Student: The target is endoribonuclease YbeY, from bacteria.

Target sequence: MPKVQIRNLQRKMVDTEFLGKVASMVLNDNLASRKKKEISIALVDIKRMARLNEKFRRVKEPTDVLAFPLGGEFISTENLLGEVVVSVDKAEEQARERGHSLESELALLTVHGVLHLLGYTDEDEDKRKIMQDKEEKILHFFRIELSSERREINEREKE

Starting nanobody: QVQLVESGGGLVQPGGSLRLSCAASGFDLEFYNTYWVRQAPGKGPEWLSHMFPVSLITKYTDSVKGRFTISRDNAKNTLYLQMNSLKPDDTAVYYCVAQDGMDPPLLYWGQGTQVTVSS

Folding the sequences together gives this model.
Amino acid sequence: MPKVQIRNLQRKMVDTEFLGKVASMVLNDNLASRKKKEISIALVDIKRMARLNEKFRRVKEPTDVLAFPLGGEFISTENLLGEVVVSVDKAEEQARERGHSLESELALLTVHGVLHLLGYTDEDEDKRKIMQDKEEKILHFFRIELSSERREINEREKE
Amino acid sequence: QVQLVESGGGLVQPGGSLRLSCAASGFDLEFYNTYWVRQAPGKGPEWLSHMFPVSLITKYTDSVKGRFTISRDNAKNTLYLQMNSLKPDDTAVYYCVAQDGMDPPLLYWGQGTQVTVSS
Repeated sequence: MPKVQIRNLQRKMVDTEFLGKVASMVLNDNLASRKKKEISIALVDIKRMARLNEKFRRVKEPTDVLAFPLGGEFISTENLLGEVVVSVDKAEEQARERGHSLESELALLTVHGVLHLLGYTDEDEDKRKIMQDKEEKILHFFRIELSSERREINEREKE
Repeated sequence: QVQLVESGGGLVQPGGSLRLSCAASGFDLEFYNTYWVRQAPGKGPEWLSHMFPVSLITKYTDSVKGRFTISRDNAKNTLYLQMNSLKPDDTAVYYCVAQDGMDPPLLYWGQGTQVTVSS
């Protein structure tokens, strides 16, 4: 089984056991057979995220999730894919804007980050769709429905 | 620019202990994935230990679990490897490696320090 370790490095209460199950599901659904993979997940505040994003992405603003894949494969029985860093503060803001729970948003960001560690990207529309389909599949398993479902007909009553 | 300098190697008897140091300059280790790697004569590199920069979670290969400990002192910008219960099979050149979070990521290697475990 894949191994997921989560450190909560910020003050808000988070169900890390649940997020561990979400991340494990992503790994199980996407792992090549017989490889044991391990990842680290760090939950941080907005200040720590802003420092990381500025250091490594040259953007002064915080973001919601960063993925730090490890270069190459370890020569050991434990394959380390990398580290996902999630801003709980930013996730809470986005959950409010999107009309779903903090837990649902953290699950989405966790899935997104782990897919990046596995080599998926969202740099063009085709690749983005592949990632979105995988995200939706995993979240549906945990009975999480994103508010981004198509509601255009009824929700776009304009001014 | 980035530089990693290992020290603390030497000759030690089986069962002994050594602490390796890796002093970094030109960057702050606290933002980097860090590793200890060794290469014994006639063998490929063996990646022994890793520390994640943000979570501080550490990992070890089976051959050193329980005997070696990776640690970091941010104030001194130095990575350590405490090696206990040394065996002749631990004889190797030991390297400190740091990996940044850029895309693509870059690896920075030290020059290595020799550890010899012999009677």

Tutor: Every structure and binding effect discussed here is computed, not measured.

Student: Numbering each chain sequentially, is the nanobody with p.Gln99Arg and p.Leu107Ile a better binder than the starting one?

Tutor: Yes, it is predicted to be better, and becomes the working design. In CDR3, Gln99 only grazes the target and Leu107 makes no lasting contact. Arg99 hydrogen-bonds to the backbone of target Leu70, and both new side chains rest against target Phe74. Covering that greasy loop plausibly helps, though either mutation could be responsible.

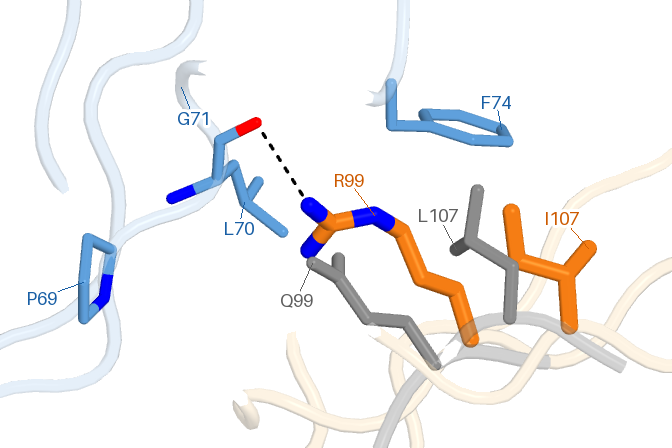
Mutations p.Gln99Arg and p.Leu107Ile near target Leu70 and Phe74, with old side chains gray, new ones orange and target residues blue. In every panel, a dashed line is a polar contact in that particular model; the description keeps to bonds found in a majority of the models.

Student: Suppose we introduce p.Phe31Asp and p.Gly101Asp. What happens to binding?

Tutor: It is predicted to weaken, so we keep neither. Phe31 in CDR1 lies against Leu52, Lys55 and Phe56 of a target helix. Asp31 forms salt bridges with target Arg51 and Lys55 but gives up Leu52. Asp101 pairs with target Arg57, yet sits against target Phe56 and Phe68. Stripping water from charges beside this hydrophobic patch may cost more than the bridges repay.

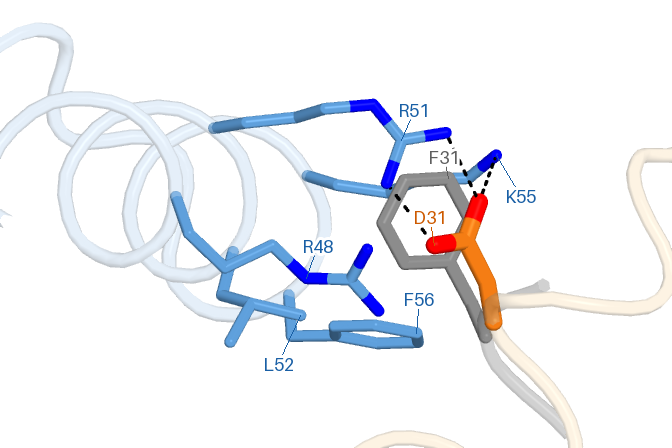
Mutation p.Phe31Asp beside target Arg51, Leu52, Lys55 and Phe56.

Student: Do p.Pro53Phe and p.Pro105Gly favor or disfavor binding?

Tutor: They favor it in the predictions, and both join the working design. Pro53 in CDR2 hardly reaches the target, whereas Phe53 nestles against target Phe56 and Phe68, a natural setting for an aromatic ring. Position 105 has no steady contact either way, but glycine may let CDR3 resettle: binder Met102 now meets target Phe68, and Pro104 meets target Leu70.

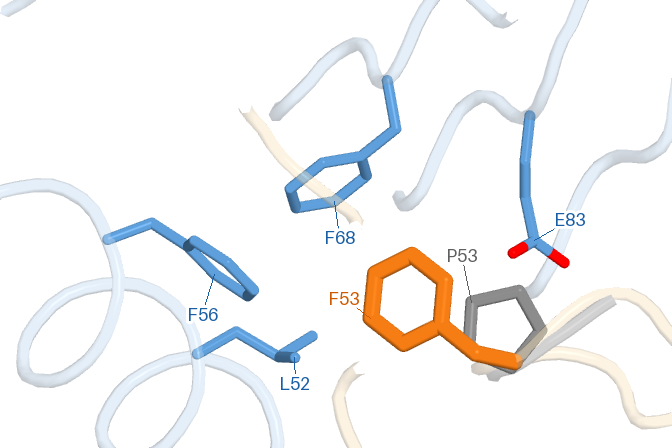
Mutation p.Pro53Phe with target Leu52, Phe56 and Phe68.

Student: Does the version with p.Val54Trp and p.Gly101Leu beat the working design?

Tutor: No, its predicted binding is far poorer, and we drop it. Val54 fits among target Ala42, Leu52, Glu83 and Val85, with a backbone hydrogen bond to Glu83. Trp54 loses that bond and lies toward target Val44 and Arg48, suggesting it is too big for the spot. Leu101 reaches target Phe56 and Phe68, but binder Phe53 loses its contact with Phe56.

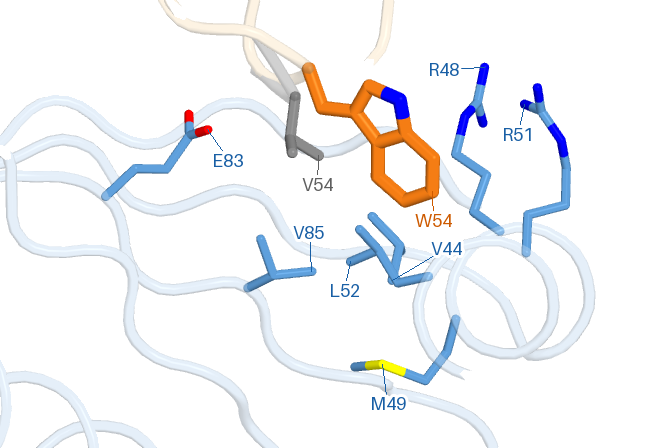
Mutation p.Val54Trp among target Val44, Arg48, Leu52, Glu83 and Val85.

Student: What would p.Phe31Tyr, p.Phe53Ala and p.Ile57Trp do together?

Tutor: They would probably weaken binding greatly, so the working design stands. Tyr31 keeps the helix contacts and adds a hydrogen bond to target Arg51. Ala53, however, is too short to reach target Phe56 and Phe68. Trp57 trades target Arg7 for Lys3 and Ser40, while binder Lys59 loses its hydrogen bond to target Gln5. The missing ring and the added bulk are both plausible causes.

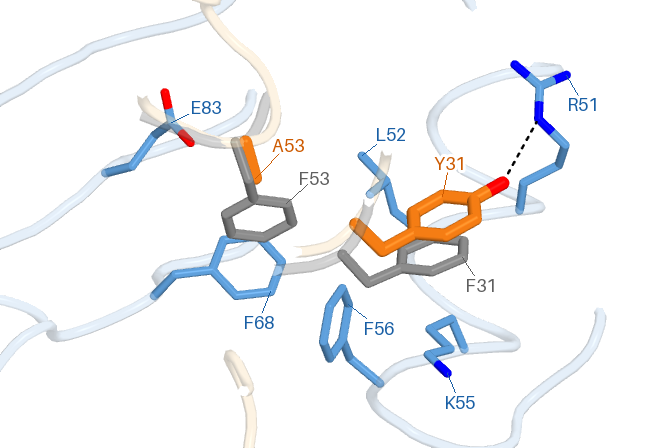
Mutations p.Phe31Tyr and p.Phe53Ala near target Arg51, Phe56 and Phe68.

Student: Comment on whether p.Leu56Phe with p.Pro104Arg favors binding.

Tutor: It neither favors nor disfavors predicted binding, and is not carried forward. Binder position 56 only brushes target Arg7 with either side chain. Arg104 gives up proline's contact with target Leu70, but binder Phe52 picks that residue up, perhaps compensating.

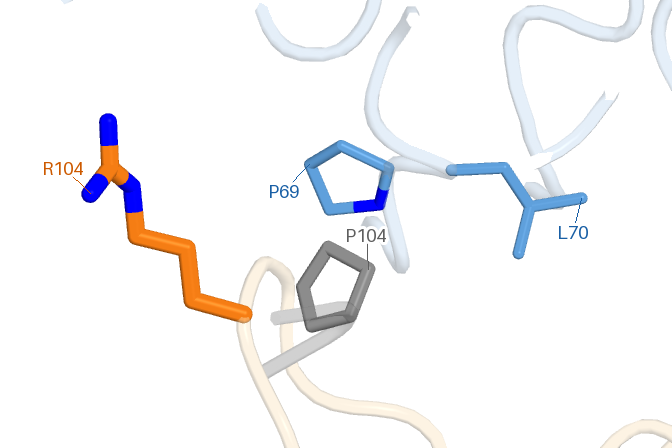
Mutation p.Pro104Arg near target Pro69 and Leu70.

Student: Is the variant with p.Phe52Tyr, p.Met102Gly and p.Asp103Asn a better binder?

Tutor: Yes, by prediction, and it becomes the working design. Tyr52 covers target Ser40, Gly82 and Glu83 just as phenylalanine does. Gly102 largely gives up methionine's contacts with target Phe56 and Phe68, and position 103 stays clear of the target. These contacts don't explain the gain. Elsewhere, binder Tyr35, Val37 and Trp47 gain contact with target Phe74, Ile75 and Thr77 respectively, so that loop may be better seated.

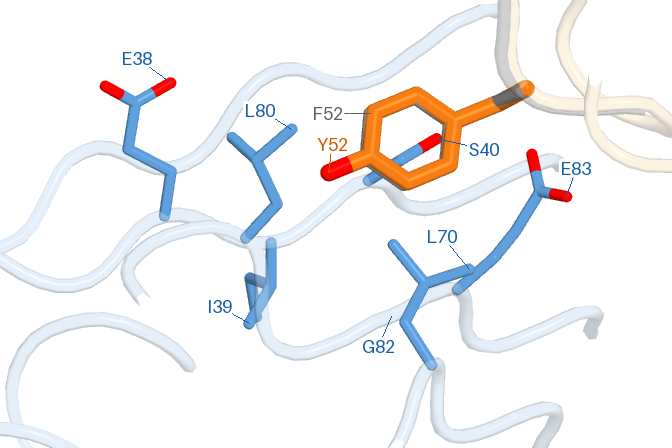
Mutation p.Phe52Tyr over target Ser40, Gly82 and Glu83.

Student: Suppose we make p.Glu30Asp, p.Tyr52Lys and p.Leu56Glu.

Tutor: Binding would probably weaken, so we leave them out. Glu30 forms salt bridges with target Arg48 and Arg51; the shorter Asp30 reaches only Arg51. Lys52 touches target Ser40, Leu80 and Glu83 but leaves Gly82, where a flat ring may fit better. Glu56, like leucine, scarcely meets target Arg7.

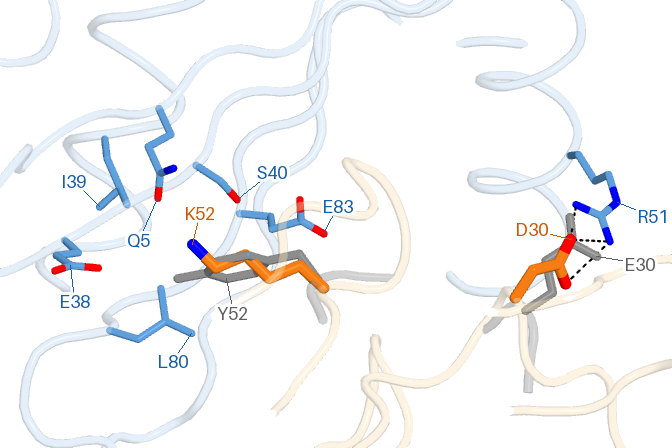
Mutations p.Tyr52Lys and p.Glu30Asp with target Ser40, Arg51, Leu80 and Glu83.

Student: How do p.Ser55Arg and p.Lys59Ser bear on binding?

Tutor: They strongly disfavor it in the model and are not kept. Ser55 in CDR2 hydrogen-bonds to target Ser40 and Glu83, and through backbone to Arg7 and Glu83. Arg55 spreads along the target's strands but keeps only the backbone bond to Glu83 from that network, and brings positive charge near target Arg7. Ser59 forfeits lysine's salt bridge with target Glu38 and hydrogen bond to Gln5. Either loss could matter.

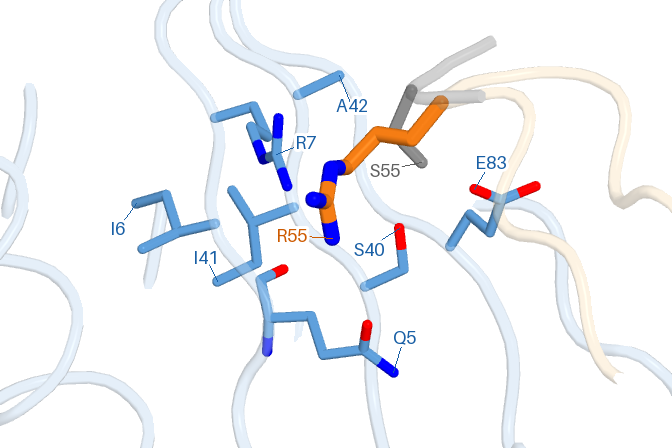
Mutation p.Ser55Arg beside target Gln5, Arg7, Ser40 and Glu83.

Student: Is the p.Tyr35Gly and p.Ser55Pro version better than the working design?

Tutor: No, it is predicted to be far poorer, and is discarded. No reliable bound arrangement emerges, so we can only reason from the old contacts. Glycine removes the ring that touches target Phe74, and proline lacks both serine's hydroxyl and its backbone NH for hydrogen bonding.

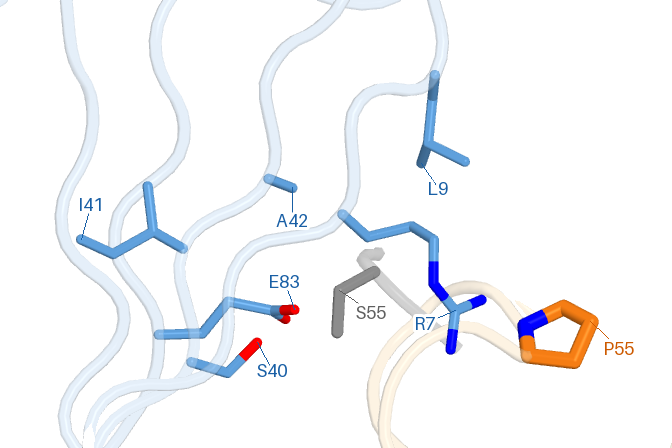
Mutation p.Ser55Pro laid onto the working design's pose, near target Arg7, Ser40 and Glu83.

Student: What happens if p.Ser55Glu and p.Gly102Thr are introduced?

Tutor: Predicted binding falls sharply, and we keep neither. The model cannot place this variant with confidence. Gly102 only skims target Phe56 and Phe68, so threonine's effect is unclear. Glu55 would put a longer, negative side chain where serine bonds to target Glu83, plausibly causing crowding and repulsion.

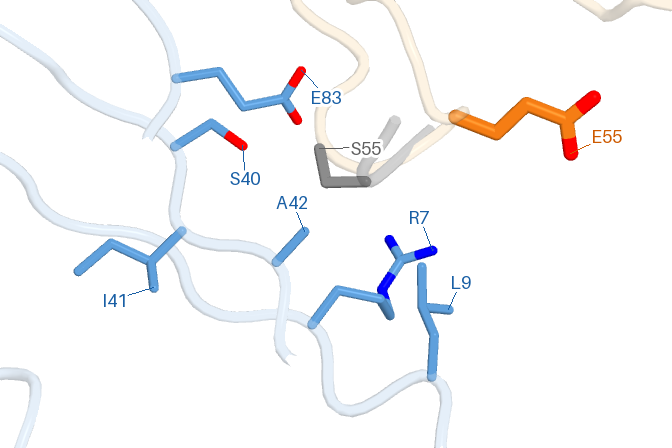
Mutation p.Ser55Glu superimposed on the working design's pose, near target Arg7, Ser40 and Glu83.

Student: Do p.Val54Thr, p.Ser55Lys and p.Ile57Val favor or disfavor binding?

Tutor: They are computed to disfavor it heavily, so the working design stays. The binder shifts on the target. Thr54 hydrogen-bonds to target Glu83 but loses valine's hydrophobic contacts with Ala42, Leu52 and Val85. Lys55 holds nothing steadily, and Val57 retains target Gln5 while losing Ile6 and Arg7. CDR2 seems to lose its close fit to the strands.

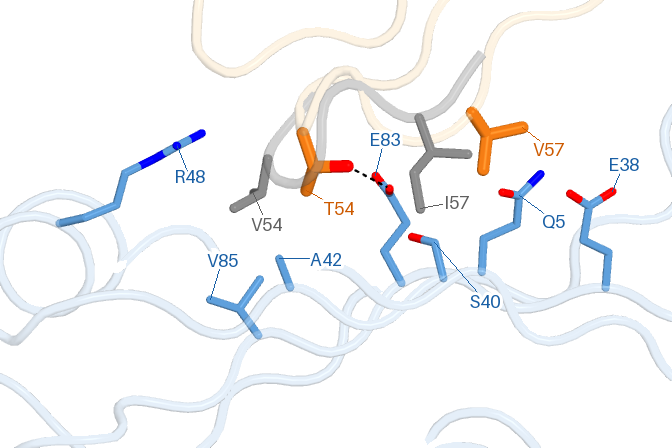
Mutations p.Val54Thr and p.Ile57Val with target Gln5, Ala42, Glu83 and Val85.

Student: Do p.Phe31Tyr and p.Arg99Ala make a better binder?

Tutor: No, the predictions put it on par with the working design, which we retain. Tyr31 touches target Leu52, Lys55 and Phe56 as phenylalanine does. Ala99 loses the hydrogen bond to target Leu70 and the contact with Phe74, while binder His50 and Tyr52 gain contact with Leu70. So Arg99 looks dispensable here, and Tyr31 is unlikely to explain the earlier loss alongside p.Phe53Ala and p.Ile57Trp.

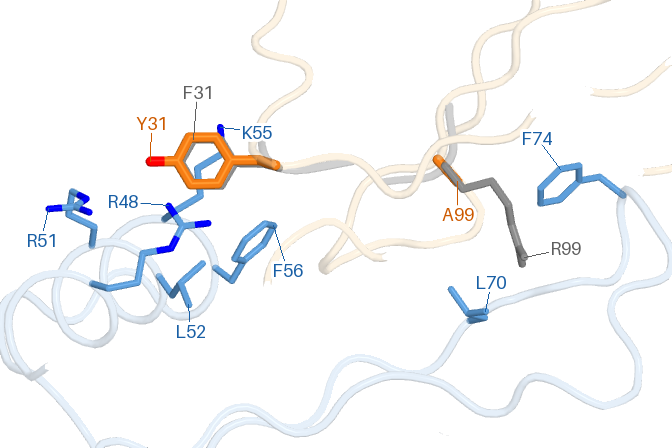
Mutations p.Phe31Tyr and p.Arg99Ala with target Leu52, Lys55, Phe56, Leu70 and Phe74.

Student: Suppose we try p.Tyr52Leu and p.Phe53Arg.

Tutor: Binding is expected to weaken greatly, and neither is adopted. The binder moves, with Leu52 leaving target Ser40 and Gly82 and touching Leu80 and Glu83. Arg53 only grazes target Phe56 and Phe68. As with alanine there, losing the aromatic packing probably contributes.

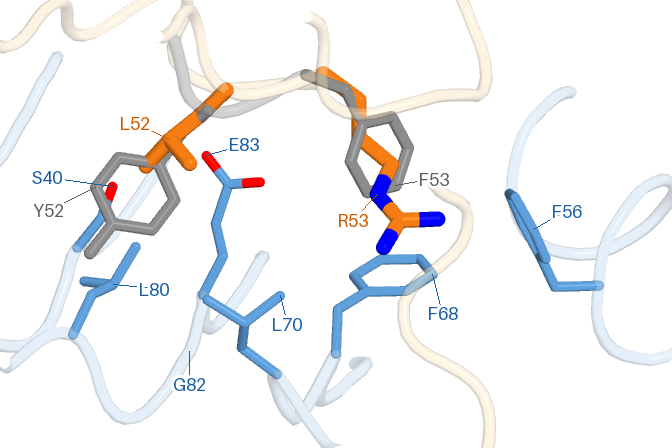
Mutations p.Tyr52Leu and p.Phe53Arg near target Ser40, Phe56, Phe68 and Glu83.

Student: Comment on p.His50Tyr, p.Tyr52Pro and p.Gly101Tyr together.

Tutor: They strongly disfavor predicted binding and are set aside. Tyr50 leaves target Leu80 for Glu73, Ile75 and Thr77. Pro52 loses target Ser40 and Gly82. Tyr101 lies against target Phe56 and Phe68 and bonds to the backbone of Pro69. The whole binder shifts, so these new contacts may come at the expense of the original fit.

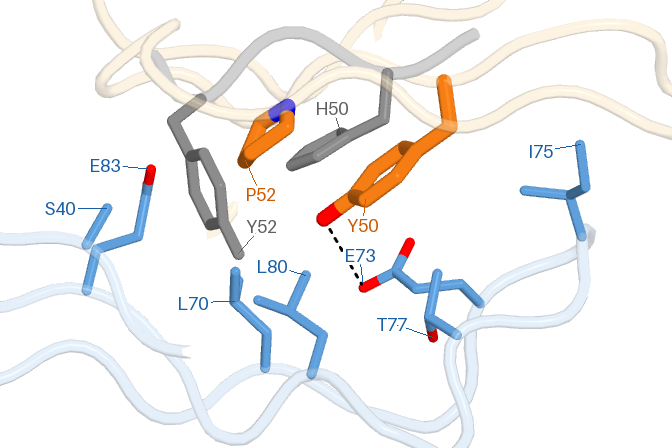
Mutations p.Tyr52Pro and p.His50Tyr with target Ser40, Glu73, Ile75, Leu80 and Glu83.

Student: Is the version with p.Glu30Tyr and p.Gly101Trp a better binder?

Tutor: No, it is modelled as poorer, so we don't keep it. Tyr30 swaps the salt bridges to target Arg48 and Arg51 for a hydrogen bond and packing with Arg51. Trp101 reaches target Phe56, Phe68 and Pro69, but binder Pro104 loses target Leu70. The extra packing may not offset the lost charge pairing.

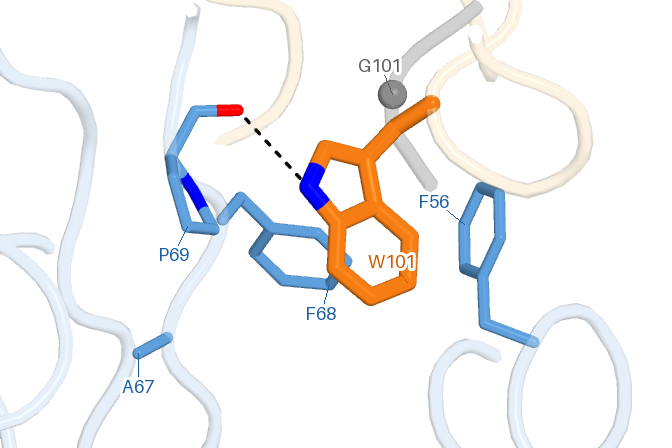
Mutation p.Gly101Trp beside target Phe56, Phe68 and Pro69.

Student: What would p.Glu30Gln, p.Tyr35Asn and p.Ser55Arg do to binding?

Tutor: They would probably weaken it greatly, and the working design is unchanged. Neutral Gln30 loses the salt bridges, while Asn35 still touches target Phe74. Arg55 keeps the backbone bonds, but loses serine's side-chain bonds to target Ser40 and Glu83 and again sits near the like charge of Arg7.

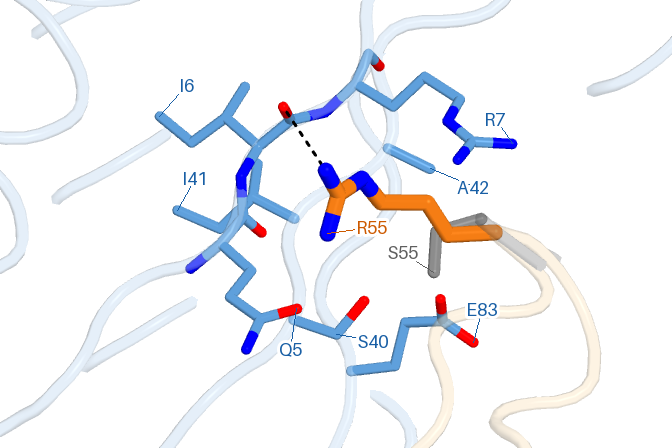
Mutation p.Ser55Arg against target Gln5, Ile6, Arg7 and Glu83.

Student: Which design comes out best overall?

Tutor: The one carrying p.Phe52Tyr, p.Pro53Phe, p.Gln99Arg, p.Met102Gly, p.Asp103Asn, p.Pro105Gly and p.Leu107Ile. It is predicted to bind far better than the start, with a confidently modelled interface.

Final nanobody: QVQLVESGGGLVQPGGSLRLSCAASGFDLEFYNTYWVRQAPGKGPEWLSHMYFVSLITKYTDSVKGRFTISRDNAKNTLYLQMNSLKPDDTAVYYCVARDGGNPGLIYWGQGTQVTVSS

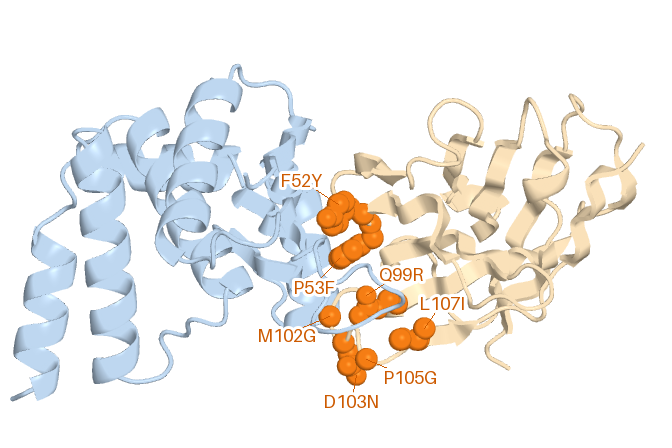
The final complex, with the target pale blue, the binder pale orange and side chains that differ from the start as orange spheres.

Student: What does this target want from a binder?

Tutor: Mutations always come in groups here, so single positions are judged by inference. The predictions favor a close-fitting CDR2: aromatic rings at binder positions 52 and 53, a small hydrophobic Val54, and especially Ser55, bonded to target Ser40 and Glu83. Every variant replacing that serine fares far worse. Ile57 and Lys59 extend the fit along the target's strands.

Against the target helix, they favor binder Glu30 for the arginines and a ring at position 31. Around target Phe74 and Ile75, they favor hydrophobic cover from binder Tyr35, Val37, Trp47, Ile107 and Trp109. Binder positions 56, 99 and 104 appear more tolerant.

They argue against bulk at binder positions 54 and 55, charges against target Phe56 and Phe68, and enlarging binder Gly101, which never improves a variant despite the contacts it adds.